An aspartate sits in a loop just past the end of a helix, its negative charge set between a leucine and a lysine. It belongs to the target, a putative short-chain type dehydrogenase/reductase from Sphingomonadales. The binder is a nanobody.

Target sequence: MFDFTGSHVLVTGGSSGIGAGIATAFLQAGARVIITGTRDTVEPELIPPGADYLPLRLHDRDSIHSLARELDKIDILVNNAGGTAVPEDFDAAIDANLKGVHALTTACLPLLAQSDHDGGGAVVTIASMMAIFGNSIFPGYSAAKAGLLLLTKSLAQQWGAKGVRINAVAPGPVRTRMTERYADDPAYGPATAQRMALGRWGTPEDIAGPTLFLASSAARFITGECLVASGGYMIAEA

Starting nanobody: QVQLVESGGGLVQAEGSLRLSCLVSGDIPDDFSAGWYRQAPGKQREFVARISWSGRTKYADSVRGRFTISKDNSKKTLYLQMGSLQPEDTAVYYCRLRYRNIYWGQGTQVTVSS

Structure prediction before any mutation:
Amino acid sequence: MFDFTGSHVLVTGGSSGIGAGIATAFLQAGARVIITGTRDTVEPELIPPGADYLPLRLHDRDSIHSLARELDKIDILVNNAGGTAVPEDFDAAIDANLKGVHALTTACLPLLAQSDHDGGGAVVTIASMMAIFGNSIFPGYSAAKAGLLLLTKSLAQQWGAKGVRINAVAPGPVRTRMTERYADDPAYGPATAQRMALGRWGTPEDIAGPTLFLASSAARFITGECLVASGGYMIAEA
Amino acid sequence: QVQLVESGGGLVQAEGSLRLSCLVSGDIPDDFSAGWYRQAPGKQREFVARISWSGRTKYADSVRGRFTISKDNSKKTLYLQMGSLQPEDTAVYYCRLRYRNIYWGQGTQVTVSS
């Protein structure tokens, strides 16, 4: 169990799914949390109790600058916002999932460098197993997520001397509102679960734990790394 | 339930001054974050000024040095002191509060005549 009392945390895409789970875990650990979503306002039940909400559209530089203008202090940035679309627009996938994440992270890094939080300022980027495995439906998303893994290493190198640690978590299949029709499908759900050594779809809480760990002082010697949290997704050749 | 009511708008001559007030009602903490936005006819709503929960201020370049944002936590009131007003400052001015969600006031008209 981690203690984030006094920490200021920004969780992008925190109104649902993995992001909401991460935001809730930070709130339960005593942090002051801001979440984002793409809408100007959201239903109050989508805001974890105790969190604040700000809009963010990763494809829109004015939206990124507007969010950065609202920040006084940030100790931890969780890059979770992003997503897929069918059919995929490759350029739009790169714009939001790679370029927008880079622009937001860059805007936050000077504030993160000023953090007096134990273990220094931290960035945790939520990647995907699609950063590692190709697929025919989302080549842009996969390319963006793979790009985030190497970007993590580059930014860690650039900002380590300033006391900022930068890491990633790569989730496997996680049941969220966005994925529940696949997880609950009587054929696809169990077939996907069988590809994981733990034999089940993950939950947002399964990703929150690794995220909090990487943000904590327990990870003070960890930077430039990607922690796979996948239930053992496709780790065996047969 | 959070509500925002702006007041203090009106007609003023160029180079004049005006003070806008925004009364915040509802159960909010003393350390709220709030700001002012404006929208001229045919234009998108634009940032003017904000004051954070910690009291730090930020201003749009177009108003820096002329406008001052402040708040009175005990009265739950946000202020915008507008000086050296120009016709380009003519707009509906909106109070905005950030507490869990984003809340907007109804707006108050400011008109600067030449």
């Amino acid at each position: 169990m981690f203690d984030f009392t006094g920490s200021h945390v920004l969780v992008t895409g925190g109104s649902s799914g993995i992001g909401a789970g991460i935001a809730t875990a930070f709130l339960q650990a005593g942090a002051r949390v801001i979440i984002t979503g793409t809408r100007d306002t959201v239903e109050p039940e989508l805001i974890p109790p105790g969190a604040d909400y700000l809009p963010l559209r990763l494809h829109d530089r004015d939206s990124i600058h507007s969010l950065a203008r609202e920040l006084d202090k940030i100790d931890i940035l969780v890059n979770n916002a992003g997503g897929t679309a069918v059919p995929e627009d490759f350029d739009a996938a790169i714009d939001a999932n790679l370029k927008g994440v880079h622009a937001l992270t860059t805007a936050c890094l000077p504030l993160l460098a000023q953090s007096d939080h134990d273990g220094g300022g931290a960035v945790v980027t939520i990647a995907s197993m699609m950063a590692i495995f190709g697929n025919s439906i989302f080549p842009g998303y996969s390319a963006a997520k793979a790009g985030l893994l190497l970007l993590t290493k580059s930014l860690a190198q650039q900002w380590g001397a300033k006391g900022v640690r930068i890491n990633a978590v790569a989730p496997g299949p996680v049941r969220t509102r966005m994925t529940e029709r696949y997880a609950d499908d009587p054929a696809y759900g169990p077939a996907t679960a069988q590809r994981m050594a733990l034999g089940r779809w993950g939950t947002p809480e399964d990703i929150a734990g690794p995220t909090l760990f990487l943000a904590s002082s327990a990870a003070r010697f960890i930077t430039g790394e990607c922690l796979v949290a996948s239930g053992g997704y496709m780790i065996a050749e047969a | 339930q959070v509500q925002l009511v702006e007041s203090g708008g009106g007609l003023v001559q160029a180079e004049g001054s005006l003070r806008l007030s925004c009364l915040v009602s509802g159960d909010i903490p003393d350390d709220f974050s709030a700001g002012w936005y404006r929208q001229a006819p045919g234009k998108q709503r634009e940032f003017v000024a904000r004051i954070s929960w910690s009291g730090r201020t930020k201003y749009a370049d177009s108003v820096r040095g002329r406008f001052t944002i402040s708040k009175d936590n005990s009265k739950k009131t946000l202020y915008l002191q507008m000086g050296s007003l120009q016709p380009e400052d003519t707009a509906v001015y909106y109070c905005r509060l950030r507490y869990r969600n984003i809340y907007w006031g109804q707006g108050t008209q400011v008109t600067v005549s030449s």

Every structure and outcome here is a model's prediction, untested by experiment. Each round mutates the reference, the best design so far, and mutations carry forward only if the variant becomes the new reference. Numbering is sequential along each chain, not by an antibody scheme.

Is this binder improved by S to M at position 54 and R to N at position 98?

Prediction: It appears not; binding worsens. Methionine adds a greasy side chain to CDR2, while asparagine removes a positive charge from CDR3. Neither the starting design nor the variant can be placed reliably on the target, so contacts cannot explain the decline.

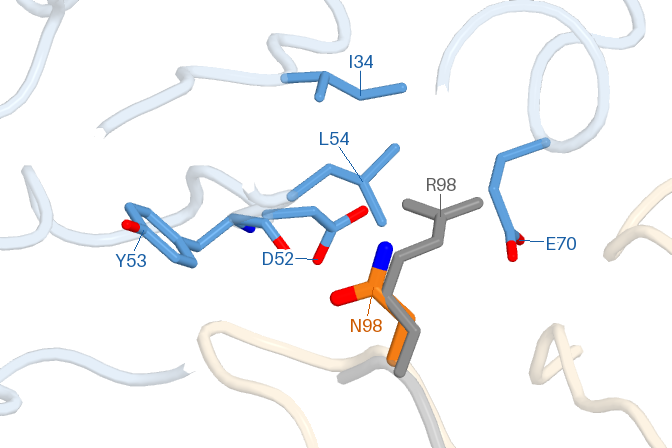
R to N at position 98 near target D52, L54 and E70, with the old side chain gray, the new one orange and target residues blue. The close-ups each come from a single predicted structure, whose polar contacts are dashed; some don't hold up in repeat predictions, and the text doesn't count them.

Would R to L at position 98 improve, impair or maintain binding?

Prediction: It likely improves binding. The nanobody now takes a definite position, with L98 in CDR3 resting against target strand residues D52 and L54. Since asparagine did not help in the previous round, the benefit probably comes from leucine's nonpolar fit more than from losing a charge. This variant becomes the reference.

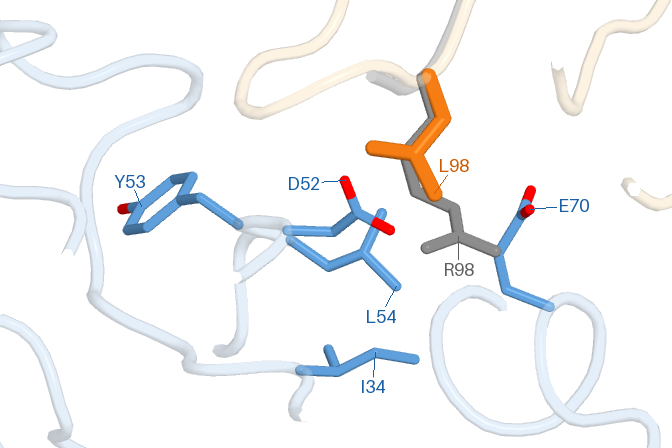
R to L at position 98, beside target D52, Y53 and L54.

How would R to Y at position 50, N to F at position 101 and I to E at position 102 change engagement with the target?

Prediction: They leave its strength about unchanged, though the nanobody docks differently. In CDR2, R50 formed a salt bridge with target D72 and a hydrogen bond to the backbone of target R69. Y50 instead meets target P44 and bonds to the backbone of target A51. In CDR3, N101 touched target T41 and V42, and I102 lay against target L54 and P55; their replacements find no lasting partners. Gains and losses may cancel, and the reference stays.

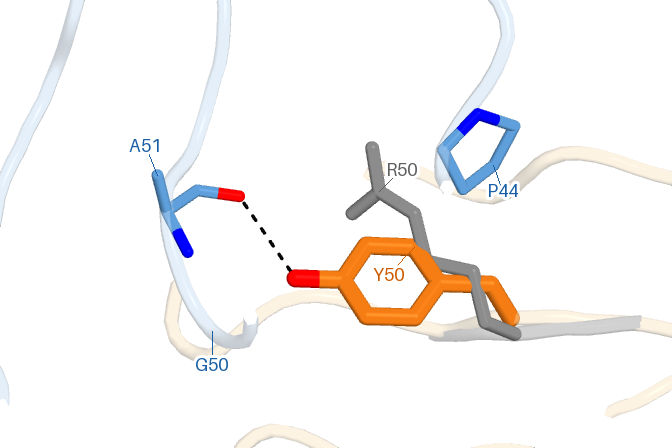
R to Y at position 50 near target P44, G50 and A51, with the old binder laid onto the new pose.

Is the binder improved by R to G at position 56, R to F at position 96 and L to M at position 98?

Prediction: It appears not; binding worsens greatly. In the reference, binder R56 leans on target D72, binder R96 pairs with target E70, and binder L98 covers the strand. The variant has no dependable placement. Phenylalanine cannot replace a salt bridge, but any of these mutations could contribute.

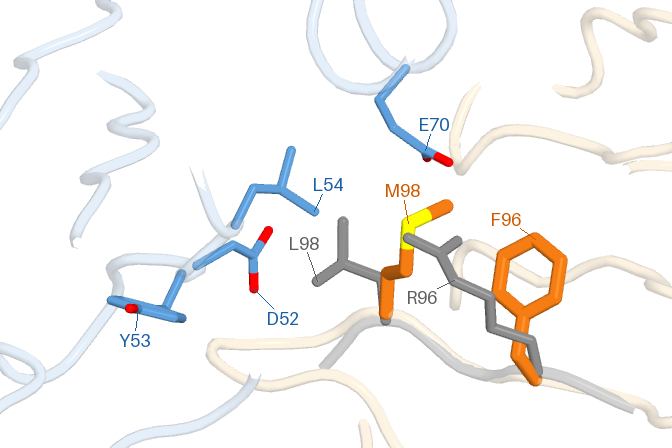
L to M at position 98 and R to F at position 96, overlaid on the earlier pose near target D52, L54 and E70.

Would W to Q at position 53 and R to L at position 100 improve, impair or maintain binding?

Prediction: They likely impair it severely, and no clear docking remains. Binder W53 had rested against target H8 and R32. Binder R100 had hydrogen bonded to the backbone of target P44 and I47, while its own backbone bonded to target D52 and Y53. Glutamine lacks the aromatic face and leucine the side-chain donors, so either loss could matter.

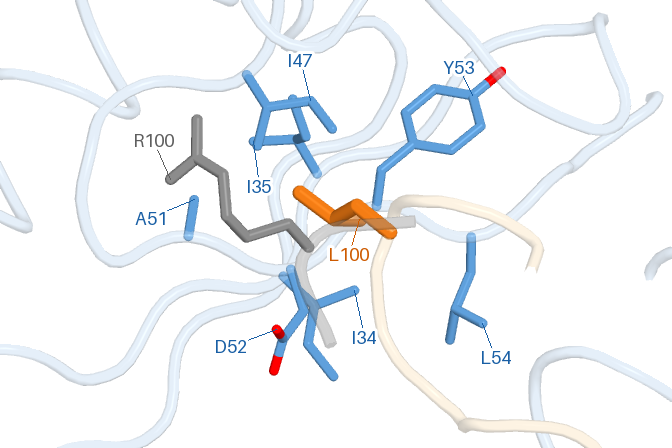
R to L at position 100, overlaid on the earlier pose near target I47, D52 and Y53.

How would R to N at position 56, T to P at position 57 and L to A at position 98 change engagement?

Prediction: They weaken it sharply, leaving the complex unresolved. Alanine is probably too short to reach target D52 and L54 as leucine did, and binder R56 no longer lies against target D72. Binder T57 had no persistent contact, but proline could distort CDR2. These effects cannot be separated.

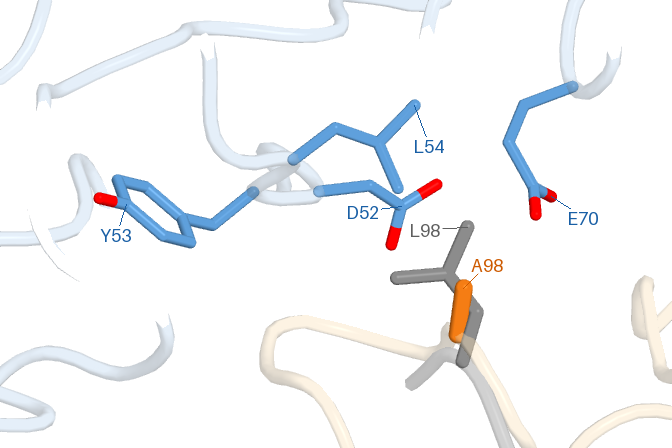
L to A at position 98, with target D52, Y53 and L54.

Is the binder improved by R to Y at position 50, R to N at position 100 and N to L at position 101?

Prediction: It appears not; binding becomes much worse, with no convincing arrangement on the target. The mutations remove the salt bridge to target D72 and replace the side chains that bonded to the target backbone at V42, P44 and I47. Tyrosine at 50 was tolerated earlier in different company, which casts suspicion on losing binder R100 without isolating it.

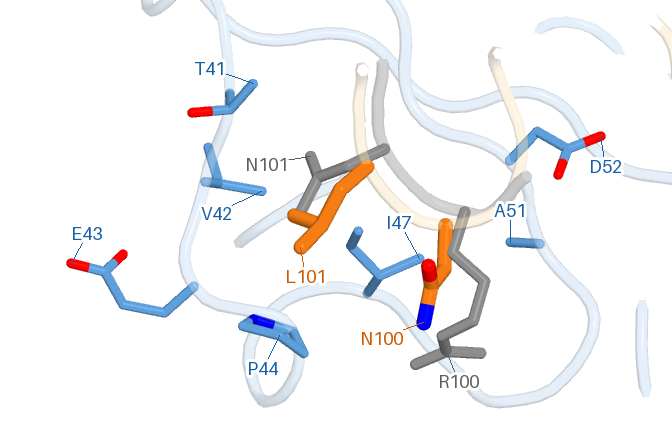
R to N at position 100 and N to L at position 101, overlaid on the earlier pose near target T41, V42, P44 and I47.

Would S to G at position 52 and R to K at position 56 improve, impair or maintain binding?

Prediction: They likely improve it greatly. Binder S52 had hydrogen bonded to target D72, which glycine only grazes, while K56 lies against it as arginine did. The gains appear nearby: binder W53 leaves target R32 to press against D72 and bond to it through its backbone, and binder R50 adds a bond to the backbone of target E70. Glycine may let CDR2 settle around the aspartate, though neither mutation is tried alone. Both enter the reference.

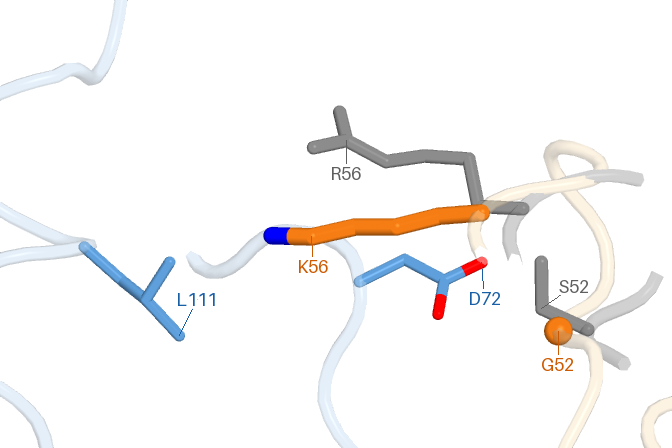
R to K at position 56 and S to G at position 52, with target D72 and L111.

How would W to Y at position 53 change engagement?

Prediction: It weakens engagement. Tyrosine keeps the backbone bond to target D72 and adds a hydrogen bond to target D52, but gives up tryptophan's packing against target H8 and D72. Binder S54 also loses its backbone bond and packing with D72. These losses seem to outweigh the additions, which include a bond from binder K58 to the backbone of target A68.

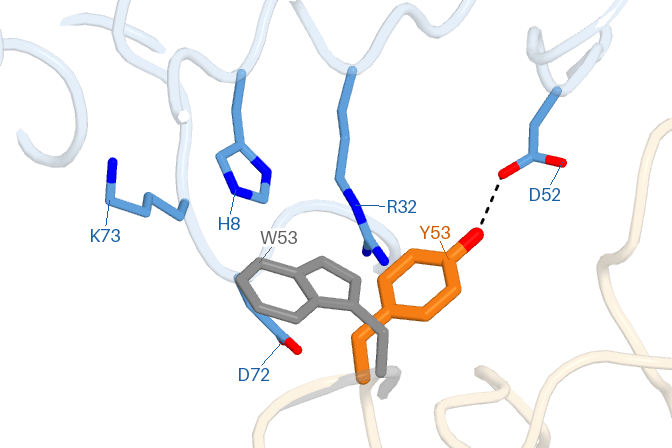
W to Y at position 53, among target H8, R32, D52 and D72.

Is the binder improved by K to N at position 56, T to I at position 57 and K to E at position 58?

Prediction: It appears not; binding worsens. Binder N56 still touches target D72, and position 57 stays out of steady contact. Binder K58 had donated hydrogen bonds to the backbone of target R69 and L71, which glutamate cannot do. Binder R50 also loses its hold on target E70 and its salt bridge to D72. A less positive CDR2 plausibly suits this acidic stretch poorly.

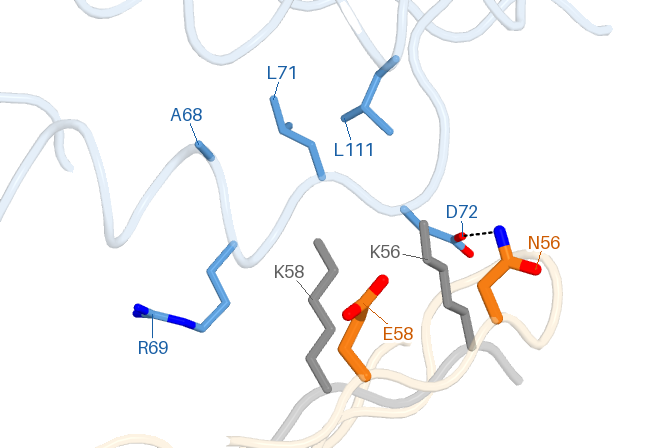
K to E at position 58 and K to N at position 56, near target R69, L71 and D72.

Would K to N at position 56 alone improve, impair or maintain binding?

Prediction: It likely impairs binding. Asparagine keeps lysine's contact with target D72 and even adds a hydrogen bond. Yet binder R50 again loses its links to target E70 and D72, bonding instead to the backbone of target L71. The new bonds, and extra packing by binder W53, apparently do not repay that disturbance.

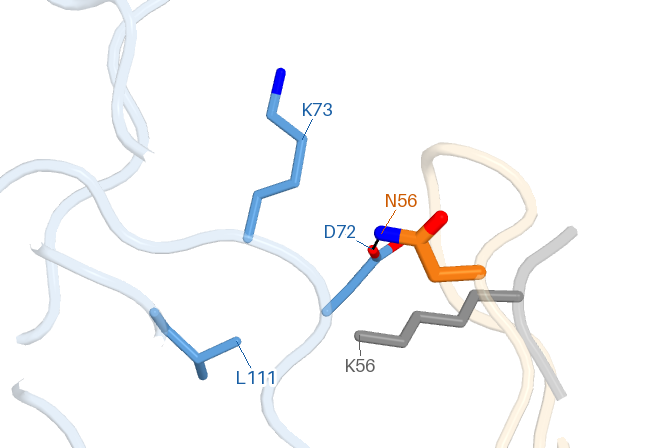
K to N at position 56, beside target D72 and K73.

How would L to R at position 98 change engagement?

Prediction: It weakens engagement drastically. Without leucine against target D52 and L54, the nanobody no longer finds a reliable seat. This single reversal suggests that the improved CDR2 still depends on nonpolar packing by CDR3.

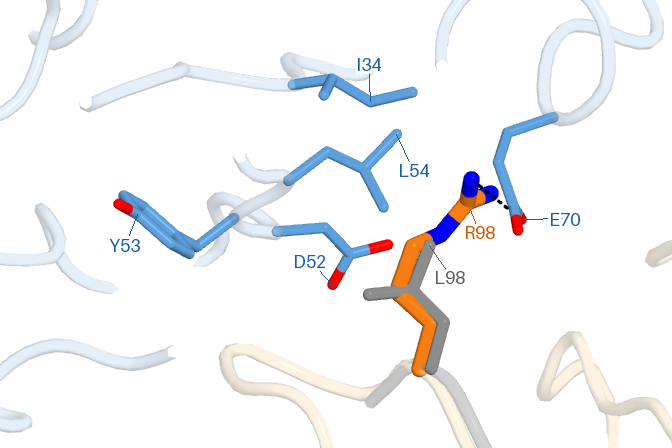
L to R at position 98, near target D52, L54 and E70.

Is the binder improved by F to A at position 32, W to Y at position 53 and S to L at position 54?

Prediction: It appears so. Binder Y53 keeps tryptophan's contacts with target H8 and D72, adds target R32 and L71, and bonds to the backbone of target D72 and K73. Binder L54 trades serine's side-chain bond to D72 for packing against K73, and the backbones of binder G55 and K56 now bond to D72 too. Position 32, in CDR1, has no steady target partner before or after. Tyrosine alone was unfavorable, so its fit seems to depend on the accompanying mutations. This variant becomes the reference.

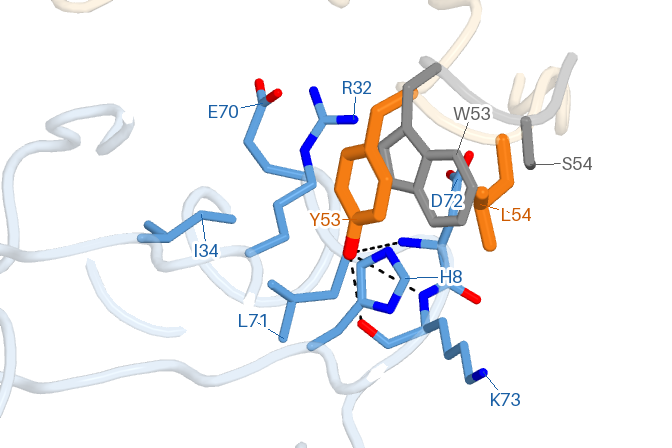
W to Y at position 53 and S to L at position 54, among target H8, R32, L71, D72 and K73.

Would L to S at position 54, L to R at position 98 and N to S at position 101 improve, impair or maintain binding?

Prediction: They likely impair it severely. Binder R98 forms salt bridges with target D52 and E70 and still touches target L54, but these may not repay the cost of stripping water from its charge. Binder S54 loses target K73, binder S101 keeps target V42 but loses T41, and binder Y53 and G55 each give up a bond to target D72. The blame may be shared, although arginine at 98 was also unfavorable alone.

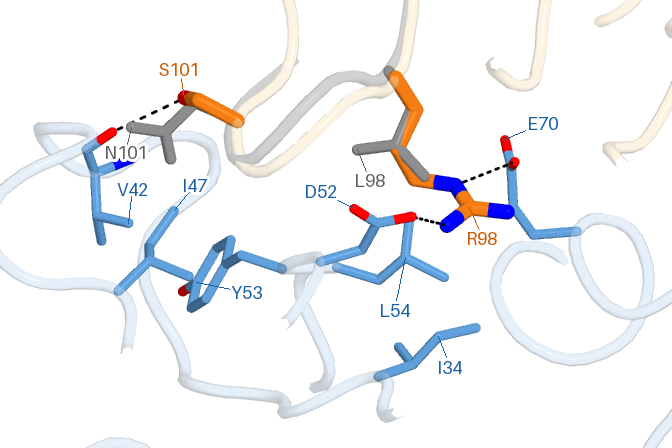
L to R at position 98 and N to S at position 101, near target V42, D52, L54 and E70.

The best design overall carries A32, G52, Y53, L54, K56 and L98. It has a confidently modelled interface and is predicted to bind far better than the start.

Final nanobody: QVQLVESGGGLVQAEGSLRLSCLVSGDIPDDASAGWYRQAPGKQREFVARIGYLGKTKYADSVRGRFTISKDNSKKTLYLQMGSLQPEDTAVYYCRLLYRNIYWGQGTQVTVSS

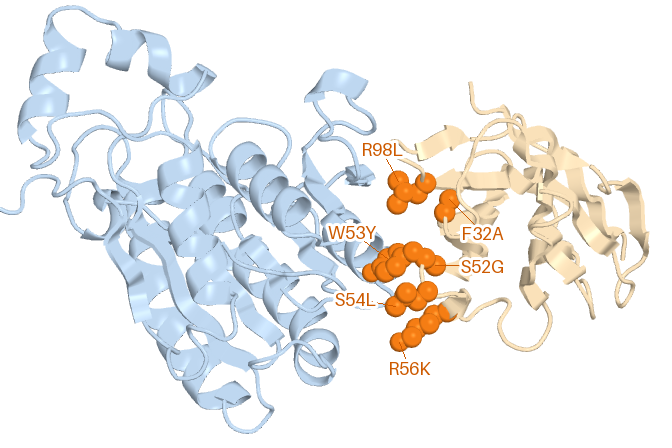
The final complex, with the target pale blue, the binder pale orange and side chains that differ from the start as orange spheres.

What does this target want from a binder?

Along the target's strand, the predictions favor leucine at binder position 98, the most clearly isolated preference, with nonpolar I102 nearby. They also favor keeping binder R100 and N101 as donors to the target's loop backbone, and binder R96 opposite target E70, although these were only changed in combinations.

Around target D72, they favor a CDR2 that offers backbone hydrogen bonds from positions 53 to 56, with glycine at 52 and positive side chains at R50, K56 and K58. Position 53 suits an aromatic ring, with tyrosine preferred only alongside binder A32 and L54.

They disfavor arginine at 98, asparagine at 56, and combinations that remove R100 or put an acid at 58. An added hydrogen bond or salt bridge does not by itself mean stronger predicted binding; what the neighboring residues lose matters too.